# Fitting a nanobody to a bacterial PIN domain nuclease

A glutamate stands out among the helical leucines at this site on our target, a bacterial PIN domain nuclease. The starting nanobody meets it with CDR2, which also pairs backbone to backbone with a neighbouring target loop. All structures and binding effects here are computed rather than measured.

Target: MKYLFDTHVMLWFLEDSDELSKRAKQILKNGEHELFWSAASYWELTVKLSLGKLKLQKGWQGLLEQEKKVNRIVDLPIYERHCEPHVTLPWIHRDPFDRLLICQAISEKLILLTKDETIRQYPVKTAW

Starting binder: EVQLVESGGGLVQAGGSLRLSCVASGIDFNTGRMAWYRQPPGNERDWVATIKLLTIEFADSVKGRFTVSRDNAKNTLYLQMNSLEPEDTATYYCWDSSSDIWGQGTLVTVSS

Predicted complex (target, then binder):
């Protein structure tokens, strides 16, 4: 199975947070699954750091790269084909990071790993 | 055996700075969740800050004045305390989440 997840799920996974459900933990730890993390989520991370809404320790860039490698997390670039579903995507909410992730999941046939009830209303497969 | 040893406490005037150290042994220092707590005289232990693999969080009362860092080569957790106030007077403890072990504490006294 192929999964896509956002910045919150990434941080929760790498930091062994209780915010993850039992199923989400099982999915993320199962070596038979393919795990993807979008360049859009990296951009969102940098926005939060720039605004002071998130604090990370020194050397976080190298630590993050190391953890992605250890945990078999594949970087997902943003391609034009990922953006095309946005043209017809219902306006259920306005979060541009969420909407881009939903479009990438549709285009690449990924399951979006999310606890967000708003995202579950979109025409995308979700798990939690 | 897990051991945490705090140091760097002392007497400082209000507005001053101190850096506390917590030297750890017997834990996986690189990935562990660790925290600083403080116990003011005659009061309960209060949370000060938490450091995880990537993220750092602070109690509202110390935001902008305190910073946390770790040196993995020395297995040492630091608490840099700036702009100290008399209300910061307490015994400061470090805590390791995985072992649930506390250090012995180091006393910080901030005089007005």
């Amino acid at each position: 199975m192929k999964y896509l997840f956002d910045t919150h799920v990434m941080l929760w996974f790498l930091e062994d947070s209780d915010e993850l459900s039992k199923r989400a933990k099982q999915i993320l730890k199962n070596g038979e699954h393919e795990l993807f993390w979008s360049a859009a989520s990296y951009w969102e991370l940098t926005v939060k750091l720039s605004l002071g809404k998130l604090k990370l320790q020194k050397g976080w860039q190298g630590l993050l790269e190391q953890e992605k490698k250890v945990n078999r997390i594949v970087d997902l670039p943003i391609y034009e084909r990922h953006c095309e579903p946005h043209v017809t995507l219902p306006w259920i909410h306005r979060d541009p990071f969420d909407r881009l992730l939903i479009c990438q999941a549709i285009s690449e046939k990924l399951i979006l790993l999310t606890k967000d009830e708003t995202i579950r209303q979109y025409p995308v497969k979700t798990a939690w | 055996e897990v051991q945490l040893v705090e140091s760097g406490g002392g007497l400082v005037q209000a507005g001053g700075s101190l850096r506390l150290s917590c030297v750890a042994s017997g834990i996986d220092f690189n990935t562990g969740r660790m925290a600083w707590y403080r116990q003011p005289p005659g009061n309960e232990r209060d949370w000060v800050a938490t450091i995880k693999l990537l993220t750092i969080e602070f109690a509202d009362s110390v935001k902008g004045r305190f910073t946390v860092s770790r040196d993995n080569a020395k297995n040492t957790l630091y608490l840099q305390m700036n702009s100290l106030e008399p209300e910061d007077t307490a015994t400061y403890y470090c805590w390791d989440s995985s072992s649930d072990i506390w250090g012995q504490g180091t006393l910080v006294t901030v005089s007005s």

## 1. Position 30

The first candidate has serine in place of the binder's Asn30. Its predicted affinity is about the same as that of the starting design, which remains the current lead. Neither side chain keeps up contact with the target from this CDR1 position.

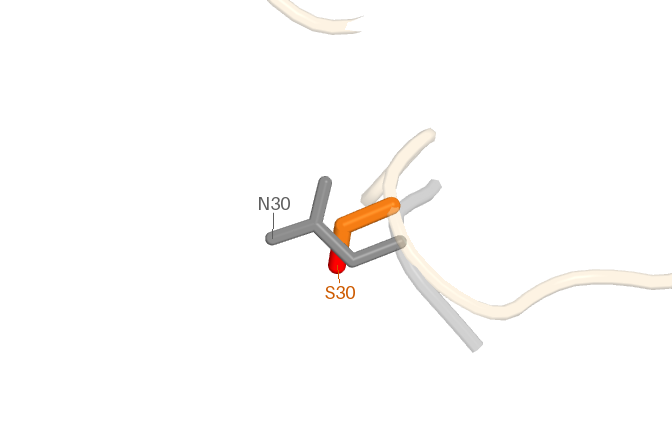
Serine in place of Asn30, old side chain gray and new orange; target residues, blue in other close-ups, are too distant to appear. Throughout, dashed lines are the polar contacts of just the one model drawn; the discussion ignores those that don't recur across predictions.

## 2. Position 53

With phenylalanine in place of Leu53, the binder is predicted to bind more loosely. This CDR2 leucine rests against target Leu14 and Glu67, and its backbone hydrogen-bonds to target Gln57. The variant cannot be placed reliably; perhaps the ring is too bulky.

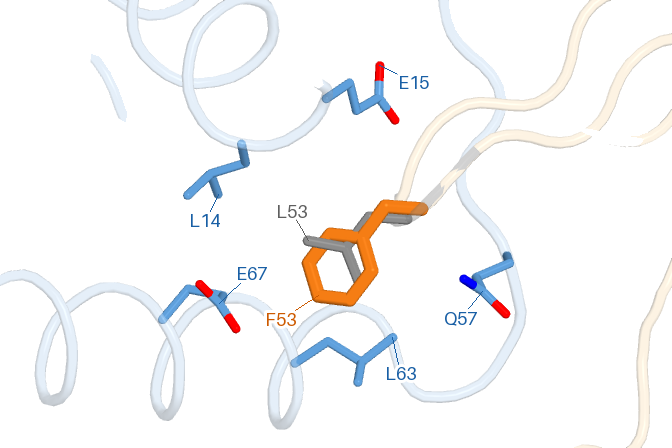
Phenylalanine in place of Leu53, with target Leu14, Gln57 and Glu67.

## 3. Position 55

Isoleucine in place of Thr55 is predicted to reduce binding sharply. Threonine nestles against target Leu11, Glu15 and Leu56, hydrogen-bonding to Glu15 through both backbone and side chain. The new pose is uncertain, but isoleucine has no hydroxyl to offer the carboxylate, a plausible cause.

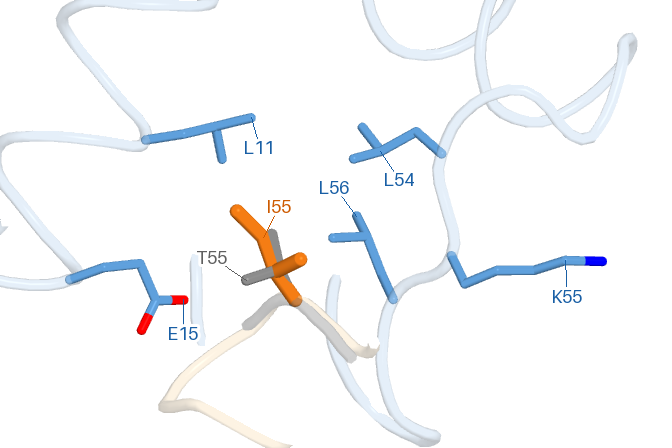
Isoleucine in place of Thr55, with target Leu11, Glu15 and Leu56.

## 4. Positions 52, 54 and 55

This candidate has threonine in place of Lys52, tryptophan in place of Leu54 and tyrosine in place of Thr55. Its modelled affinity is far lower. In the current lead, Lys52 lies against target Glu15, and Leu54 against target Leu11 and Trp60. No dependable pose emerges. Two large rings may crowd the site, though no single edit can be blamed.

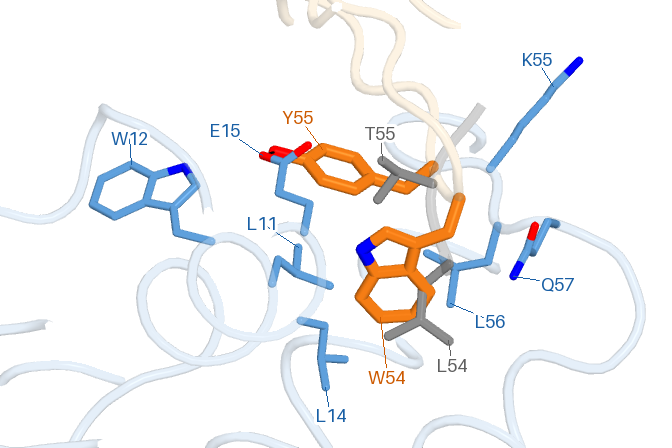
Tryptophan and tyrosine in place of Leu54 and Thr55, with target Leu11, Trp12 and Glu15.

## 5. Position 54

With alanine in place of Leu54, the binder is expected to hold far more loosely. Besides its hydrophobic contacts, this leucine makes backbone hydrogen bonds to target Glu15 and Gln57. Alanine could in principle keep those bonds, yet its pose is unresolved, suggesting that the leucine side chain anchors the loop.

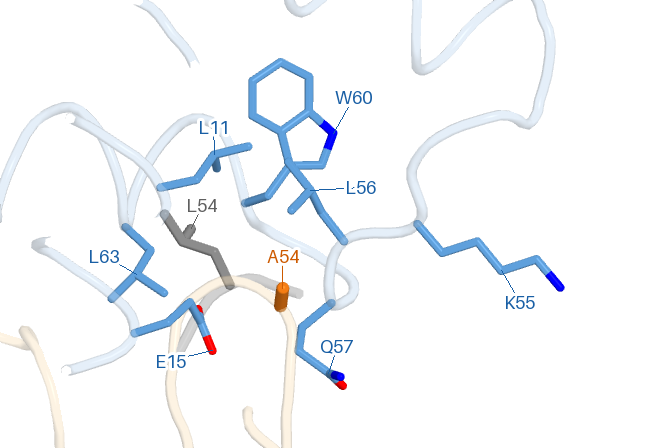
Alanine in place of Leu54, with target Leu11, Trp60 and Leu63.

## 6. Positions 53, 54 and 56

Phenylalanine in place of Leu53, valine in place of Leu54 and threonine in place of Ile56 greatly reduce predicted binding. Ile56 normally lies against target Leu56 and Gln57 and pairs backbones with target Lys55. The variant has no trustworthy placement; smaller side chains at 54 and 56 may compound the cost of phenylalanine.

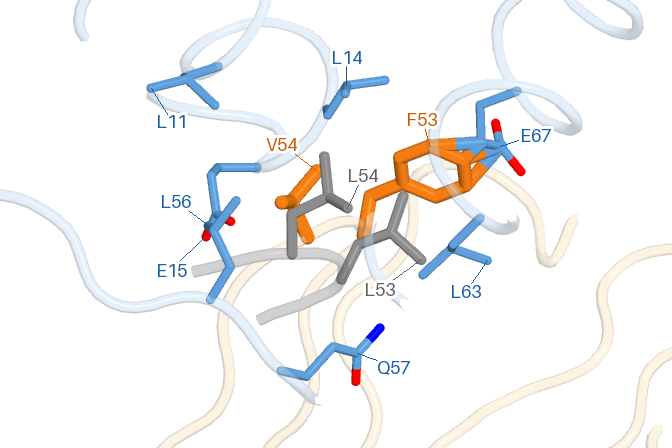
Valine and phenylalanine in place of Leu54 and Leu53, with target Leu11, Leu14 and Glu67.

## 7. Positions 54, 55 and 56

Next come asparagine in place of Leu54, proline in place of Thr55 and threonine in place of Ile56. Computed affinity is far below the current lead's, and the new contacts cannot be assigned. Asparagine is polar where leucine meets hydrophobic partners, and proline has neither a hydroxyl nor a backbone NH for target Glu15. Either could contribute.

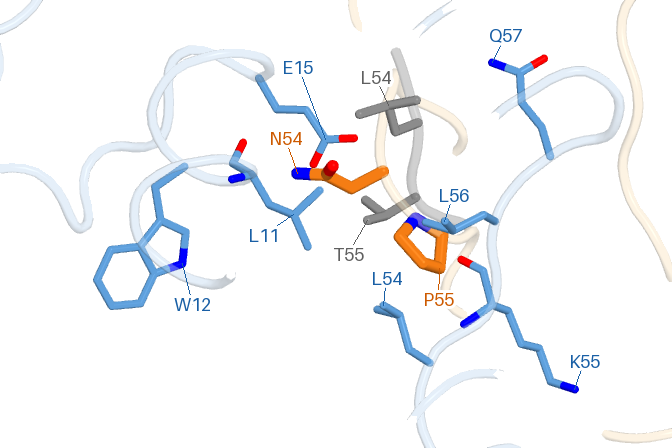
Asparagine and proline in place of Leu54 and Thr55, laid onto the earlier design's pose, with target Leu11, Glu15 and Gln57.

## 8. Position 56

With leucine in place of Ile56, the binder is predicted to bind tighter. Leucine keeps the backbone bond to target Lys55 and the contacts with target Leu56 and Gln57, and now also leans against Lys55. Moving the branch one carbon outward seems to suit this loop. The candidate becomes the current lead.

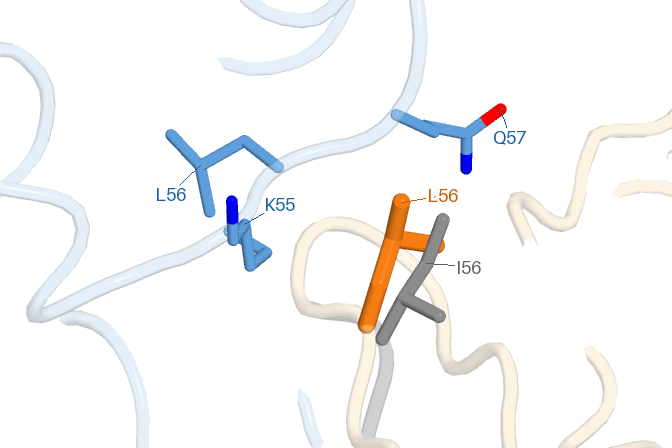
Leucine in place of Ile56, with target Lys55, Leu56 and Gln57.

## 9. Positions 31, 58 and 98

Serine in place of Thr31, tyrosine in place of Phe58 and alanine in place of Ser98 do essentially nothing to predicted binding. Positions 31 and 98 make no lasting contact before or after, and tyrosine gives up only a glancing touch with target Lys55. The edits are dropped.

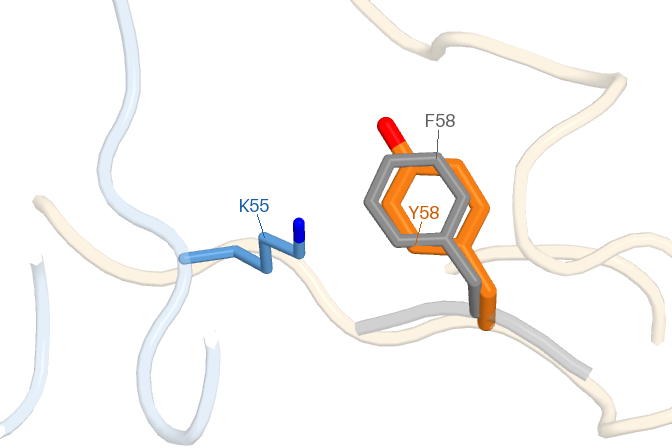
Tyrosine in place of Phe58, with target Lys55.

## 10. Position 33

With threonine in place of Arg33, modelled affinity seems unchanged. Neither residue engages the target consistently from this CDR1 position, which may be why the charge is dispensable. The current lead stands.

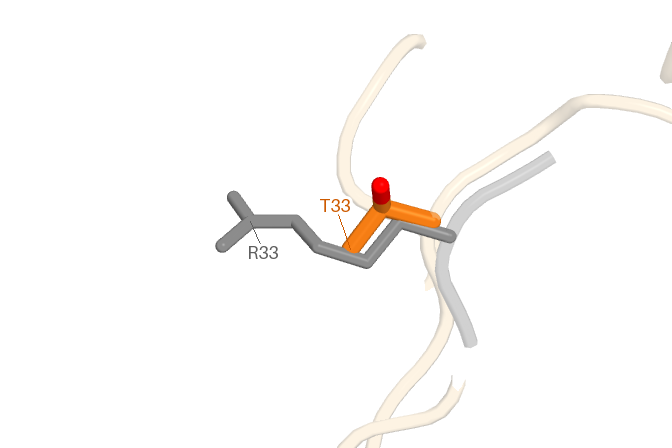
Threonine in place of Arg33, with no target residue near enough to draw.

## 11. Position 31

With arginine in place of Thr31, the binder is expected to bind tighter. Threonine has no stable partner, whereas arginine forms a salt bridge with target Glu67 and a hydrogen bond to the backbone of target Leu14. Its length and charged guanidinium group appear to bring CDR1 into the interface. The edit joins Leu56 in the current lead.

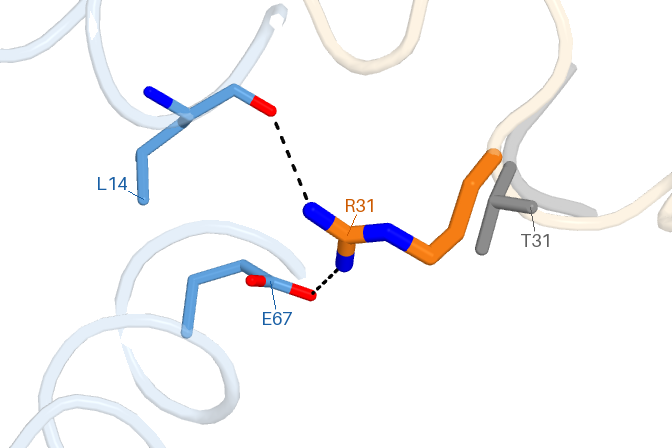
Arginine in place of Thr31, with target Leu14 and Glu67.

## 12. Position 52

Arginine in place of Lys52 has essentially no effect on computed binding. Both long, positive side chains lie against target Glu15. The backbone bond to target Gln57 disappears at no evident cost. Lysine stays.

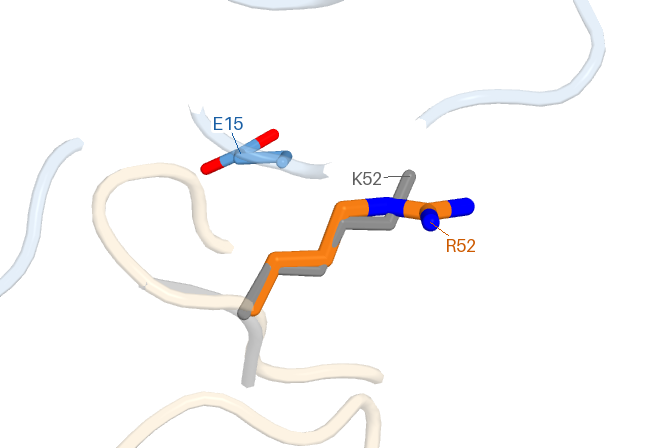
Arginine in place of Lys52, with target Glu15.

## 13. Position 53

With threonine in place of Leu53, predicted affinity is far lower. Threonine retains the links to target Gln57 and Glu67, touches target Glu15, and exchanges packing against target Leu14 for a hydrogen bond to its backbone. The binder's Leu54 also reaches target Leu64. These additions apparently cannot replace leucine's hydrophobic fit.

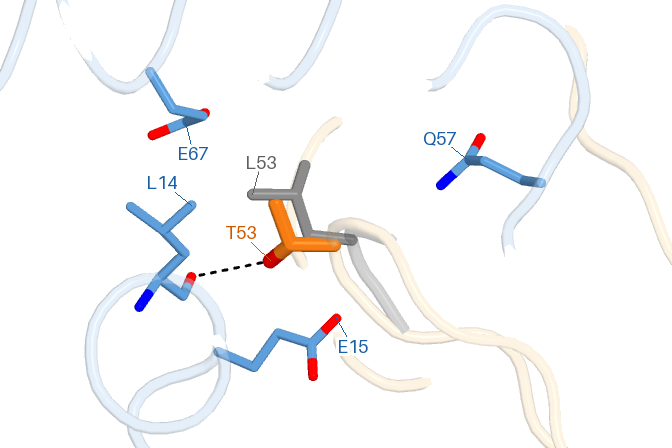
Threonine in place of Leu53, with target Leu14, Glu15 and Glu67.

## 14. Position 56

With glutamate in place of its Leu56, the binder is predicted to bind far more loosely. Leucine's fit along target Lys55, Leu56 and Gln57 gives way to an uncertain pose. Despite the nearby lysine, this position seems to need a nonpolar surface, perhaps because stripping water from a carboxylate is costly.

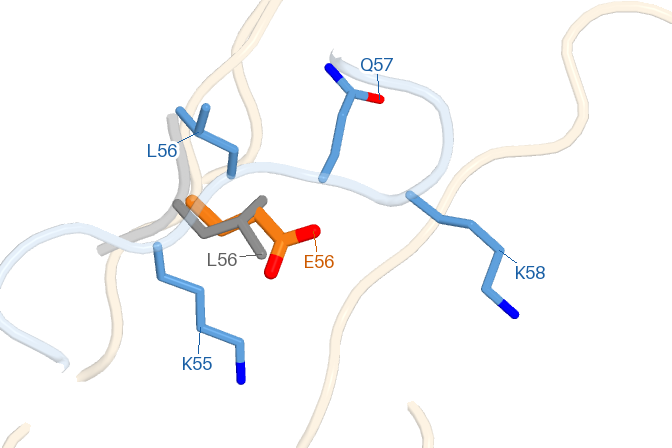
Glutamate in place of the binder's Leu56, with target Lys55, Leu56, Gln57 and Lys58.

## 15. Positions 53, 54 and 55

Isoleucine in place of Leu53, alanine in place of Leu54 and tyrosine in place of Thr55 cut predicted binding severely. In the current lead these positions cover target Leu11, Leu14, Glu15 and Trp60, with the binder's Leu54 now also meeting target Leu63. The variant finds no convincing placement. Alanine alone is very costly in candidate 5, so we learn little about the other edits.

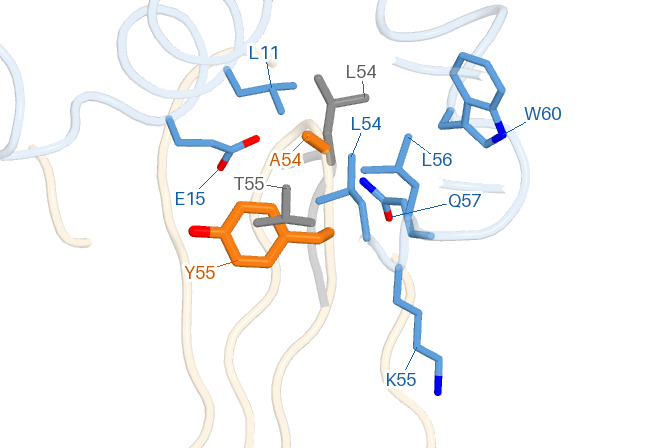
Alanine and tyrosine in place of Leu54 and Thr55, with target Leu11, Glu15 and Trp60.

## 16. Position 55

Isoleucine in place of Thr55 returns, now alongside the binder's Arg31 and Leu56. Modelled affinity is lower than the current lead's. Isoleucine keeps threonine's packing and backbone bond and adds contact with target Leu54, but the side-chain bond to target Glu15 is gone. The binder's own Leu54 also loses target Leu11. The penalty is milder than in candidate 3, possibly because the intervening edits steady the complex.

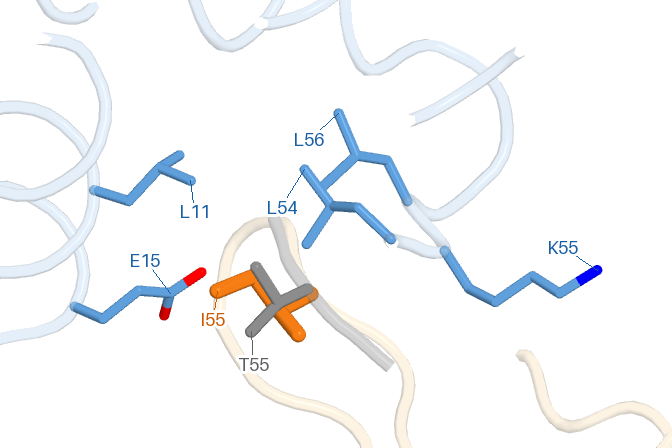
Isoleucine in place of Thr55, with target Leu11, Glu15, Leu54 and Leu56.

## 17. Positions 32, 33 and 97

With alanine in place of Gly32, threonine in place of Arg33 and lysine in place of Ser97, the binder is expected to bind tighter. None of the old residues holds a target contact, nor does Ala32. Thr33 just grazes target Glu15, while Lys97 in CDR3 forms a salt bridge with target Asp18. That bridge is a plausible explanation, though no candidate isolates it. All three edits enter the current lead.

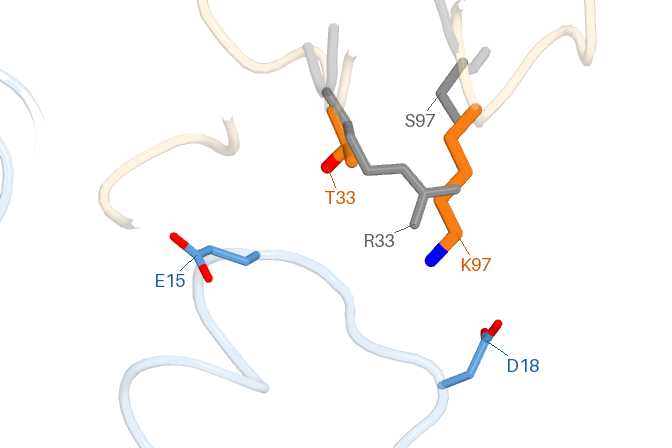
Lysine and threonine in place of Ser97 and Arg33, with target Glu15 and Asp18.

## 18. Positions 31, 53 and 58

Lysine in place of Arg31, threonine in place of Leu53 and tyrosine in place of Phe58 greatly reduce computed binding. Lysine keeps the bridge to target Glu67 but not the bond to target Leu14. Threonine bonds to that leucine's backbone and touches target Glu15, giving up packing against target Leu14 and Glu67. Tyrosine rests against target Lys55, as Phe58 now does, while the binder's Leu56 loses its packing there. Candidate 13 suggests that threonine could explain much of the drop.

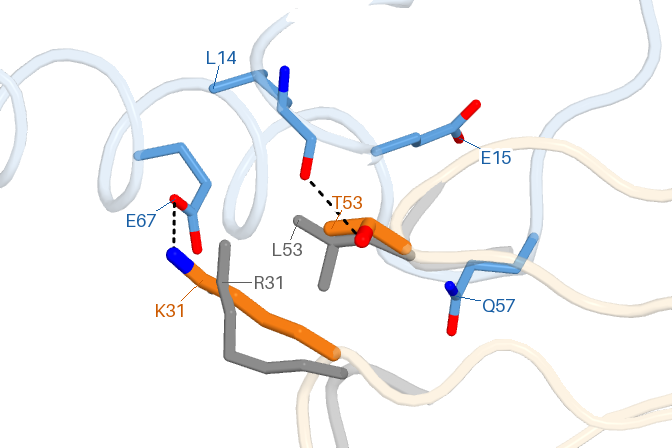
Threonine and lysine in place of Leu53 and Arg31, with target Leu14, Glu15 and Glu67.

## 19. Position 52

With histidine in place of Lys52, predicted affinity is lower. Contact with target Glu15 persists and the backbone bond to target Gln57 goes, but arginine loses that bond harmlessly. Histidine's shorter, mostly neutral side chain may suit the glutamate less well, and the binder's Arg31 also loses its bond to target Leu14. The edit is dropped.

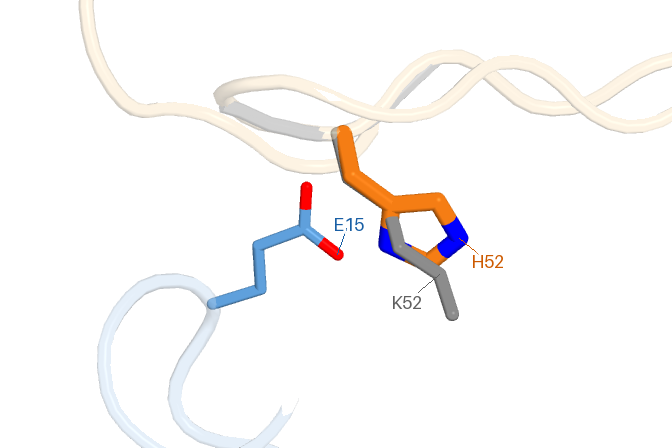
Histidine in place of Lys52, with target Glu15.

## What this target wants from a binder

The best design overall is candidate 17, predicted to bind far better than the start, with a confidently modelled interface. It carries Arg31, Ala32, Thr33, Leu56 and Lys97.

Final binder: EVQLVESGGGLVQAGGSLRLSCVASGIDFNRATMAWYRQPPGNERDWVATIKLLTLEFADSVKGRFTVSRDNAKNTLYLQMNSLEPEDTATYYCWDKSSDIWGQGTLVTVSS

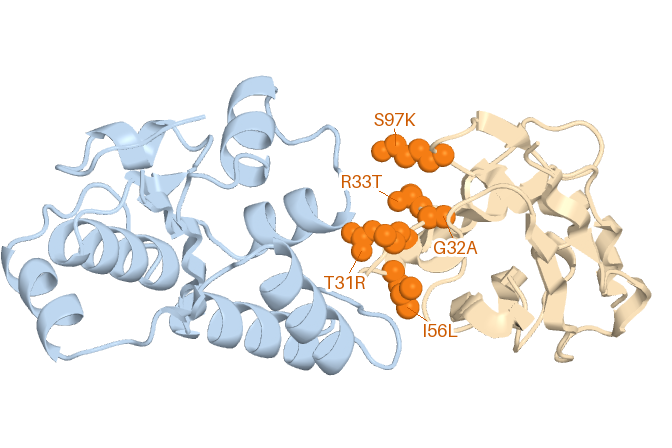
The whole final complex, target pale blue and binder pale orange, with side chains that differ from the start as orange spheres.

The predictions favor an interface carried by binder positions 52 to 56. They prefer leucine at 53 against target Leu14, leucine at 54 against target Leu11, Trp60 and Leu63, and leucine at 56 along the target loop. Target Glu15 is best served by threonine's hydroxyl at 55 and a long, positive side chain at 52. Around this core, they favor positive residues that reach target carboxylates: arginine at 31 for Glu67 and, less certainly, lysine at 97 for Asp18.

They disfavor phenylalanine or threonine at 53, alanine at 54, isoleucine at 55, glutamate at 56 and histidine at 52, as well as every tested combination that rewrites several core positions together.